# Covering the strands of LptC with a nanobody

The nanobody in this post covers a run of neighbouring strands on its target, plus the loops beside them. Much of that surface is threonine, valine and phenylalanine, greasy or only mildly polar, with arginines, a lysine and a glutamate set around it. The target is LptC from Chlorobiales, a periplasmic protein of the machinery that carries lipopolysaccharide to the outer membrane. Every structure and every verdict below was computed, not measured, so whether any of these designs binds in reality is unknown.

Target, LptC: MKKTPFALLLLVFSTTFFACSSKDSRPKIQTTYIGDNAPVQETWNAEVTFSDSGRVKAILHIKHSAQYRRRNLDEREIDGGFRVDFYNRQGEFTTVLTAERAKIHPSNDMEAFENVVITSNDSTIVRTDYMKWSHNEQKISSNKFVTITKPNEVLRGYGFESDQNMKHYRIFRASGETTIEDDTK

Starting nanobody: QVQLQESGGGLVQAGGSLRLSCAASGSTLRLNVMGWYRQAPGKEREFVAGILILGKTNYADSVKGRFTISRDNDTVYLQMNSLKPEDTAVYYCAAALAVEDWGRFEPDYWGQGTQVTVSS

The predicted pose of the binder on its target:
Amino acid sequence: MKKTPFALLLLVFSTTFFACSSKDSRPKIQTTYIGDNAPVQETWNAEVTFSDSGRVKAILHIKHSAQYRRRNLDEREIDGGFRVDFYNRQGEFTTVLTAERAKIHPSNDMEAFENVVITSNDSTIVRTDYMKWSHNEQKISSNKFVTITKPNEVLRGYGFESDQNMKHYRIFRASGETTIEDDTK
Amino acid sequence: QVQLQESGGGLVQAGGSLRLSCAASGSTLRLNVMGWYRQAPGKEREFVAGILILGKTNYADSVKGRFTISRDNDTVYLQMNSLKPEDTAVYYCAAALAVEDWGRFEPDYWGQGTQVTVSS
């Protein structure tokens, strides 16, 4: 029913497509969404700043995200890798979270999947396959296997909870080993 | 999906300096560590230096005090001073998504390598 005229509308589109991102944005691209499983919006190479009272709390760097409307729920899915830079109340860059995929729920809770790595400015490194960020609690947690690596210590456990700046964390069912570093220069 | 491109290798006399650069492109957001390895003829590839995404560095004992690694987003540099003939090798840029052990990484991505030759 609707295809042929769309090719003629590419004439209008072609000017903006090749003319650099000057003016003819197509945020109203609806006909490229075929059926209920198509995203209603896609974003590539995005950066999103989260602030509280004028202070930057986090900066999210995304390769690709898509918004979906499914069964009355709006969900945003992230794939192709992403990074979250976390800042403390003094504005210091304290923690990085990276992973392959994520979901952002209507509640603003976030779940990260596949090769989740958290690196803190005190050289603590957390690895797991899953991490949840609770928006209301401002905490991160996992119910999966977690490895925590510090300069002289490796801890492993099943379960993890922390504040988002990694100042206070717990690991459950933990085991580990400690290496004494010789600091004789 | 990630490509690493080295530059800055060459021939230099002992005691001299070189600066290597490596630019990462593609899906770079998850590169939690970048660094350098090297391989001399007939020897195993060995770790030289690494830098975590938040700036912490680690060096092989053989280069401490002579080499300095630095990182600016997706570009990593290796400043090599007081070069010795034993530093002659192909230098490889390397990057990884995760770190398994402190001060060490298992690279997920490698560059093509750049030759450094230090003559006496």

## The starting interface

In the starting model, all three binding loops of the nanobody took part. In CDR1, binder L29 lay against target H61, I62 and K63, binder R30 formed a salt bridge with target E100, and binder N32 hydrogen-bonded to target T98. In CDR2, binder I53 and L54 covered the greasy strand residues, including target F93 and V96. In CDR3, binder W102 rested on target S123, I125 and P151, while binder A98 and V99 touched target R127 and I125.

## CDR1 and CDR2 over the central strands

The first variant combined R30P, N32D, L54I and L97A. It was predicted to bind far worse than the parent, which stayed in place. The model gave the variant no dependable placement, so there are no new contacts to compare. What was at stake is clearer: R30 held the salt bridge with target E100, and proline has no charge to replace it. That loss may have contributed, but four mutations came together and none can be singled out.

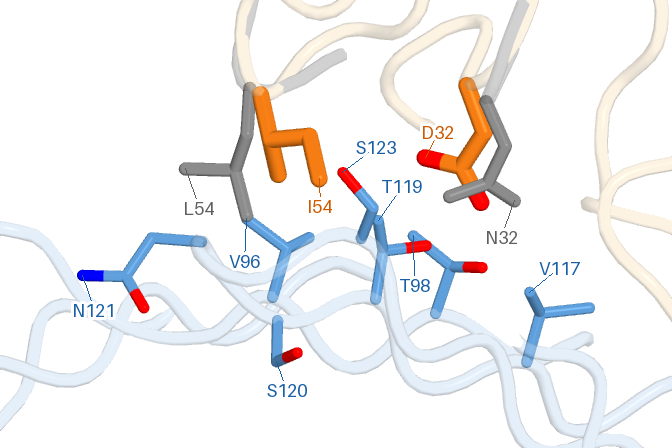
L54I and N32D, with the old side chains in gray, the new ones in orange and target residues including V96, T98, V117 and S120 in blue. Here and below, any dashes link polar atoms that lie close in one sampled model; some don't hold up in repeat predictions, and the text doesn't count them.

The second variant carried L54I, L97M and V99P. It far outperformed the parent in silico and became the new parent. I54 kept target F93, T95, V96 and S120 and added T94 and N121, though it let go of T119. P99 still rested on target I125, and M97 only grazed V117, as leucine had. Isoleucine is as greasy as leucine but branches closer to the backbone, a shape that may suit these strands; the trio was not separated, so the credit is shared.

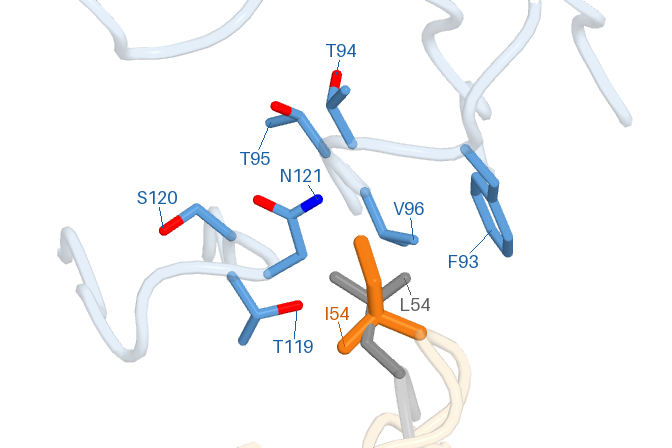
L54I beside target F93, T94, T95, V96, T119, S120 and N121.

Next came R30K, I54S, K56H and P99R, all on the new parent. Together they were predicted to be severely harmful, and the parent was kept. Again no reliable pose emerged. In the parent, I54 covered a greasy stretch around target F93 and V96, and K56 touched N121 and hydrogen-bonded to S123. Serine is small and polar, so it probably left much of that stretch uncovered, although the other three mutations may also have counted.

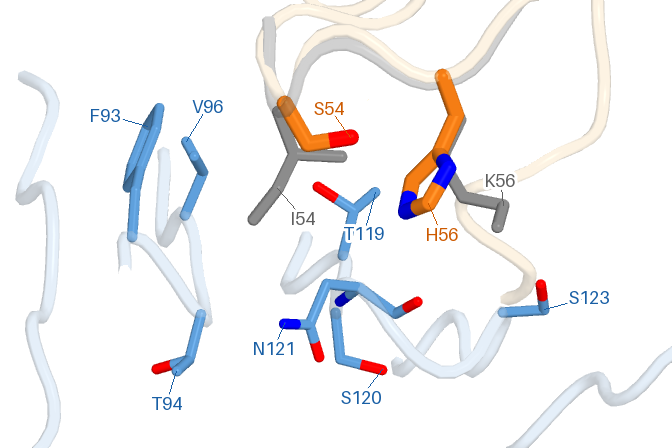
I54S and K56H laid onto the parent's pose, near target F93, V96, N121 and S123.

## Residues 32 and 54, one at a time

N32D was then made alone. It was predicted to impair binding, so N32 stayed. The hydrogen bond to target T98 survived the change, yet W102, over in CDR3, lost its contacts with target T124 and I125. Aspartate is close to asparagine in size but carries a negative charge, which is the likeliest source of the penalty, though the contacts do not show how it acts.

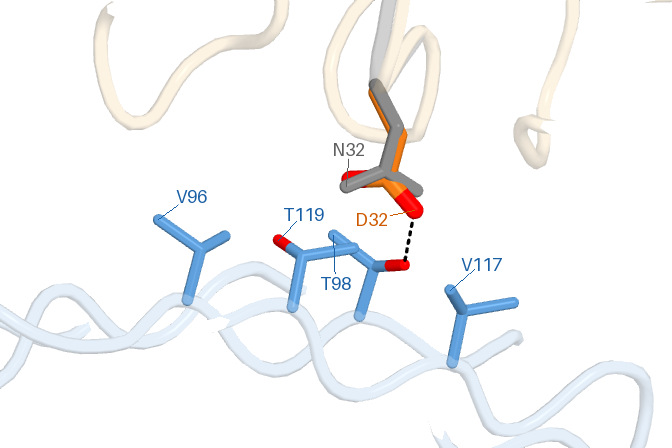
N32D beside target V96, T98, V117 and T119.

I54S was also made alone, and by itself it was predicted to bind far worse than the parent, which was retained. This single mutation was enough to cost the model its dependable pose. I54 had touched six target residues, F93, T94, T95, V96, S120 and N121. The natural inference is that a greasy side chain is needed here and that serine is too small and too polar to stand in.

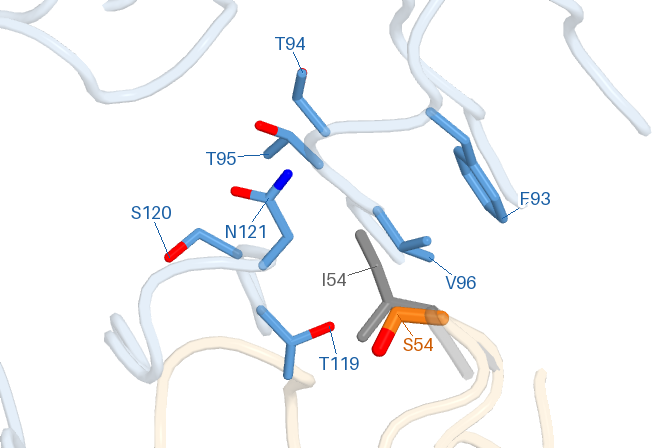
I54S laid onto the parent's pose, over target F93, T95, V96 and S120.

## CDR1 and CDR2 changed together

The next variant joined L29I, R30Q, I53V and I54K. It underperformed the parent by a wide margin in silico and was dropped, with no trustworthy placement to examine. In the parent, I53 lay against target R83 and V96, beside the patch under I54. Lysine at 54 would set a positive charge on that greasy patch, and glutamine at 30 would give up the charge that paired with target E100. Either could have hurt, and the variant cannot say which did.

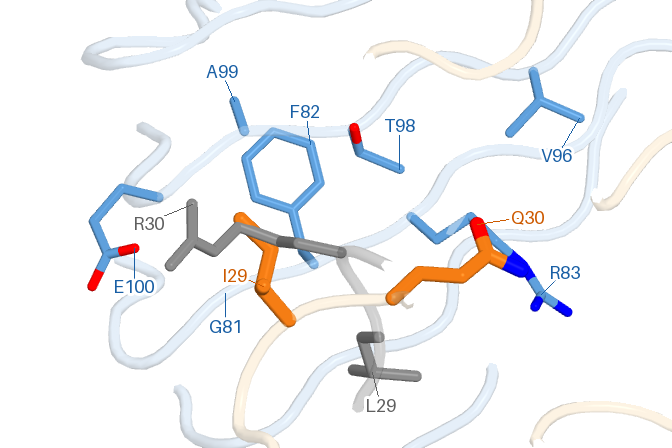
L29I and R30Q laid onto the parent's pose, near target F82, R83, T98 and E100.

L29I, R30N and I54F followed. This variant was predicted to bind worse, though not drastically so, and the parent stood. Here the pose held. I29 kept target H61 and I62 but exchanged K63 for G81 and F82. N30 kept only T98, losing the salt bridge with target E100, as an uncharged side chain must. F54 covered everything I54 had and regained T119. The lost charge pairing is a plausible part of the cost.

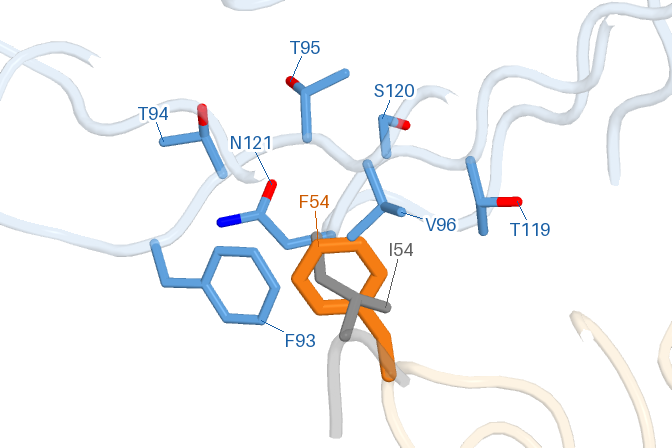
I54F beside target F93, T94, T95, V96, T119, S120 and N121.

Then came L29M, N32R, I53L and I54T. The set was predicted to be strongly harmful, leaving the parent unchanged and the variant without a settled pose. Threonine at 54 is smaller and more polar than isoleucine, which probably weakened the cover over target F93 and V96. Arginine at 32 replaced a compact neutral side chain with a long charged one where the parent had bonded to target T98. The effects of the four cannot be divided.

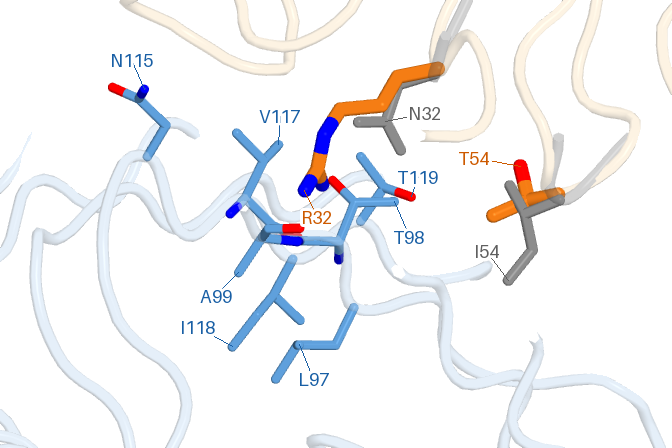
I54T and N32R laid onto the parent's pose, near target T98, N115, V117 and T119.

N32Y, I54G and E100G were combined next, the last being the binder's own E100 in CDR3. Predicted binding was far worse, and the parent carried on. No usable pose came back. Glycine at 54 has no side chain to cover the greasy patch, the most likely weakness. Binder E100 had only grazed target T149, so its contacts offer little explanation.

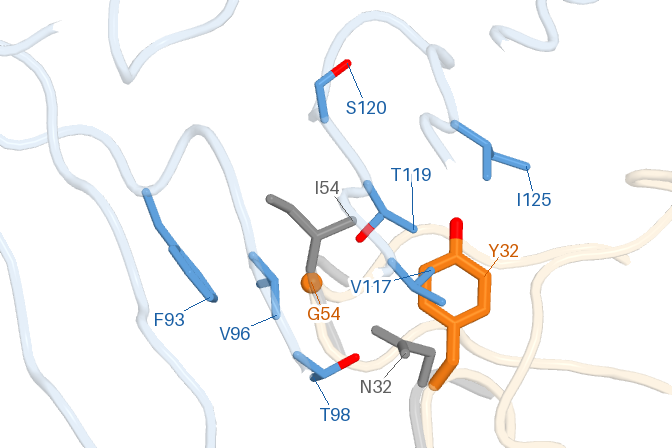
I54G and N32Y laid onto the parent's pose, near target F93, V96, T98 and V117.

I54F was then tested alone. It underperformed the parent in silico, and isoleucine remained. F54 again gained target T119 and lost none of the residues I54 had touched. Elsewhere, though, L29 lost K63, I53 lost R83 and W102 lost T124. Phenylalanine is greasy enough but bulkier, and its size may have disturbed its neighbours' fit.

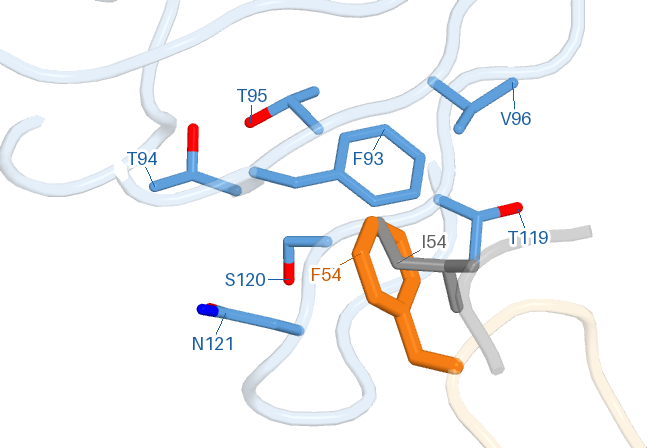
I54F beside target F93, V96, T119, S120 and N121.

## CDR3 along its edge of the target

W102Y, a single mutation, was predicted to be harmless: it ranked about level with the parent, which was kept. Tryptophan had touched target S123, T124, I125 and P151, while tyrosine kept only P151. Both are aromatic, which may be why the swap was tolerated, but the contacts alone do not explain so small an effect.

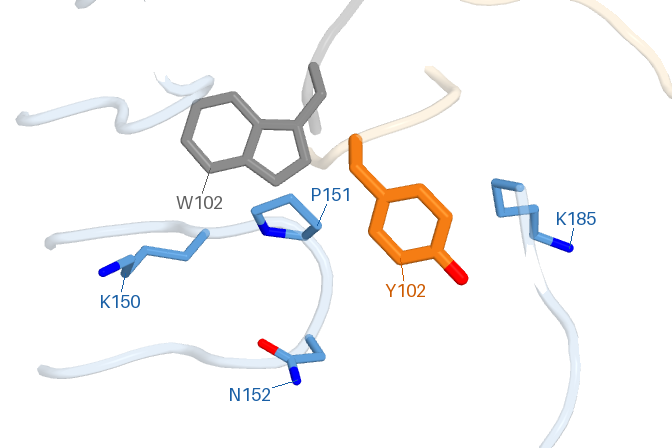
W102Y, with the old binder laid onto the new pose, near target K150, P151, N152 and K185.

A98V, also alone, was predicted to be helpful and became the new parent. A98 had rested on target V117, whereas V98 rested on R127 instead. Valine offers more greasy surface than alanine, which may have helped, although a one-for-one exchange of contacts does not fully account for the gain.

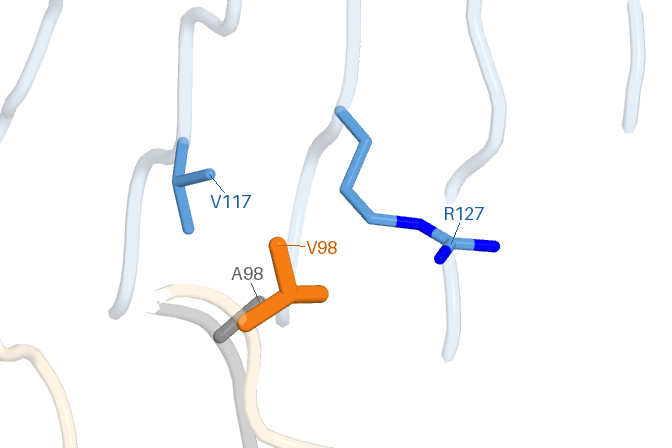
A98V beside target V117 and R127.

## CDR1 and CDR3 revisited

The next variant brought L29Y, N32Q, M97L and V98A, the last two restoring residues from the starting design. It was predicted to bind better and became the new parent. Y29 held the same target residues as leucine had, H61, I62, K63 and F82. Q32 did much more than N32: its side chain hydrogen-bonded to T98, T119 and the backbone of V96 and V117. L97 rested on N115, and A98 touched both V117 and R127. Nearby, the backbone of G26 bonded to K63 and the S27 side chain to the backbone of G80, while R30 lost T98 and A99. Glutamine's longer neutral amide probably helped it reach more partners, but the four mutations share the credit.

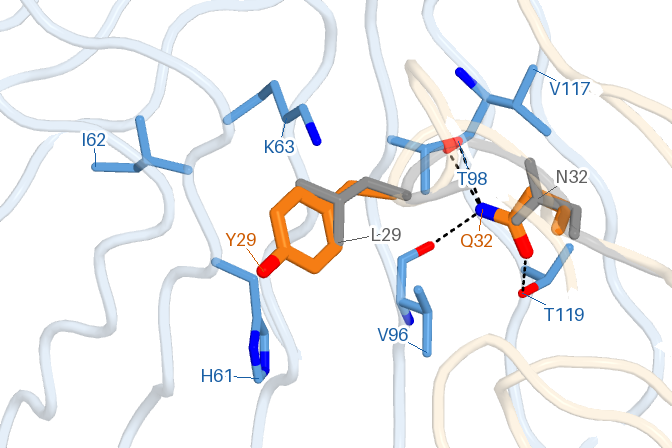
L29Y and N32Q beside target H61, K63, V96, T98, V117 and T119.

S27I, R30K and L97N came next. The combination was predicted to impair binding, so the parent held. I27 still touched G80 but could no longer hydrogen-bond to its backbone, since its side chain is purely greasy. K30 kept the salt bridge with target E100 but lost G81. N97 gave up N115 for glancing touches on T98, E100 and V117. The lost S27 bond is one likely cost among three changes.

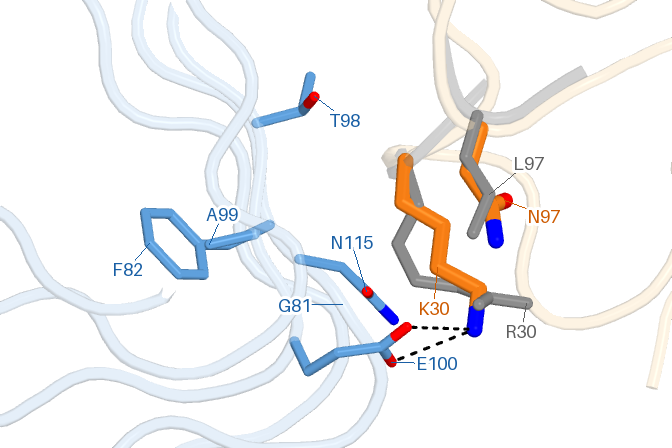
R30K and L97N near target G81, T98, E100 and N115.

The last variant held Y29I, I53R, L97P and A98S. It was predicted to bind far worse than the parent, which therefore stood, and the model found no firm placement for it. I53 had rested on target R83 and V96, so arginine there would bring a positive charge towards another one. Repulsion is a reasonable suspicion, but not an isolated cause.

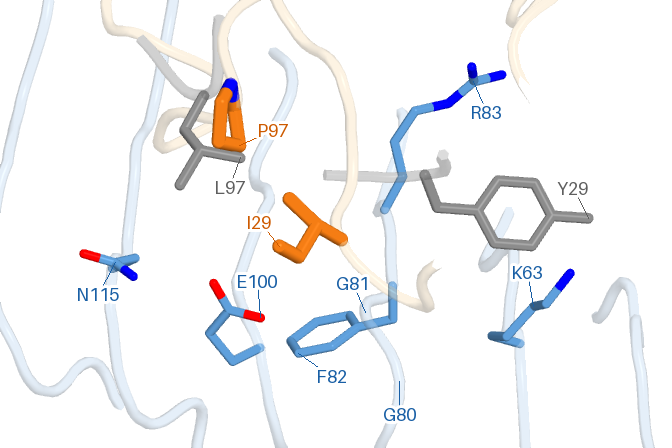
Y29I and L97P laid onto the parent's pose, near target K63, F82, R83 and N115.

The overall best was thus the variant with L29Y, N32Q, M97L and V98A. Against the starting nanobody it differs by L29Y, N32Q, L54I and V99P, and it was predicted to bind far better.

Final nanobody: QVQLQESGGGLVQAGGSLRLSCAASGSTYRLQVMGWYRQAPGKEREFVAGILIIGKTNYADSVKGRFTISRDNDTVYLQMNSLKPEDTAVYYCAAALAPEDWGRFEPDYWGQGTQVTVSS

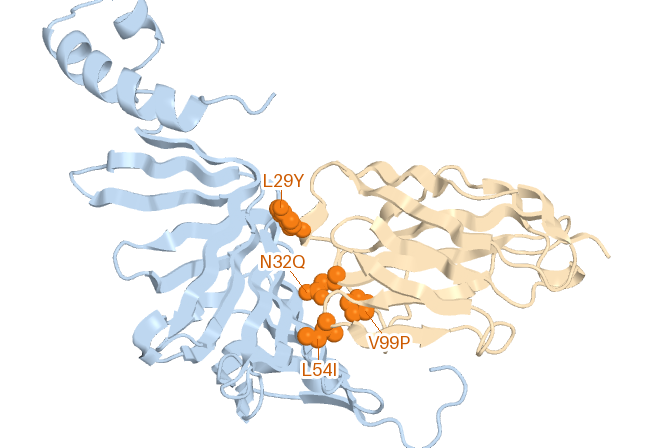
The whole final complex, with the target in pale blue, the nanobody in pale orange and the side chains that differ from the start as orange spheres.

## What this target wants from a binder

The clearest lesson concerns binder position 54, over target F93, T94, T95 and V96. The predictions favor isoleucine. Serine alone was very costly, phenylalanine alone moderately so, and the variants with lysine, threonine or glycine all fell far behind, though in company. A mid-sized greasy side chain is the safest choice. Its neighbour at 53, over target R83 and V96, is best left as isoleucine; every variant that changed it did badly, but never by that change alone.

At 32, near target T98 and V117, the predictions favor a neutral amide. Glutamine made the richest set of hydrogen bonds in the best design, and aspartate alone was harmful. Arginine and tyrosine appeared only in failing combinations.

At 30, a positive charge facing target E100 looks worth keeping. No variant that replaced arginine was predicted to improve, even when lysine preserved the salt bridge, but none tested the position alone. At 29, tyrosine or leucine over target H61, I62 and K63 featured in the leading designs, while isoleucine and methionine appeared only in losing sets. S27 is worth keeping for its bond to the backbone of G80.

CDR3 is more forgiving in places. Tryptophan and tyrosine were nearly equal at 102, and both alanine and valine served at 98. Proline at 99 and leucine at 97 belong to the best design, though their separate contributions remain unknown. Overall, the predictions favor greasy cover over the central strands, neutral hydrogen-bonding groups beside them and a positive charge opposite E100, and they warn against putting polar or charged side chains on the greasy patch.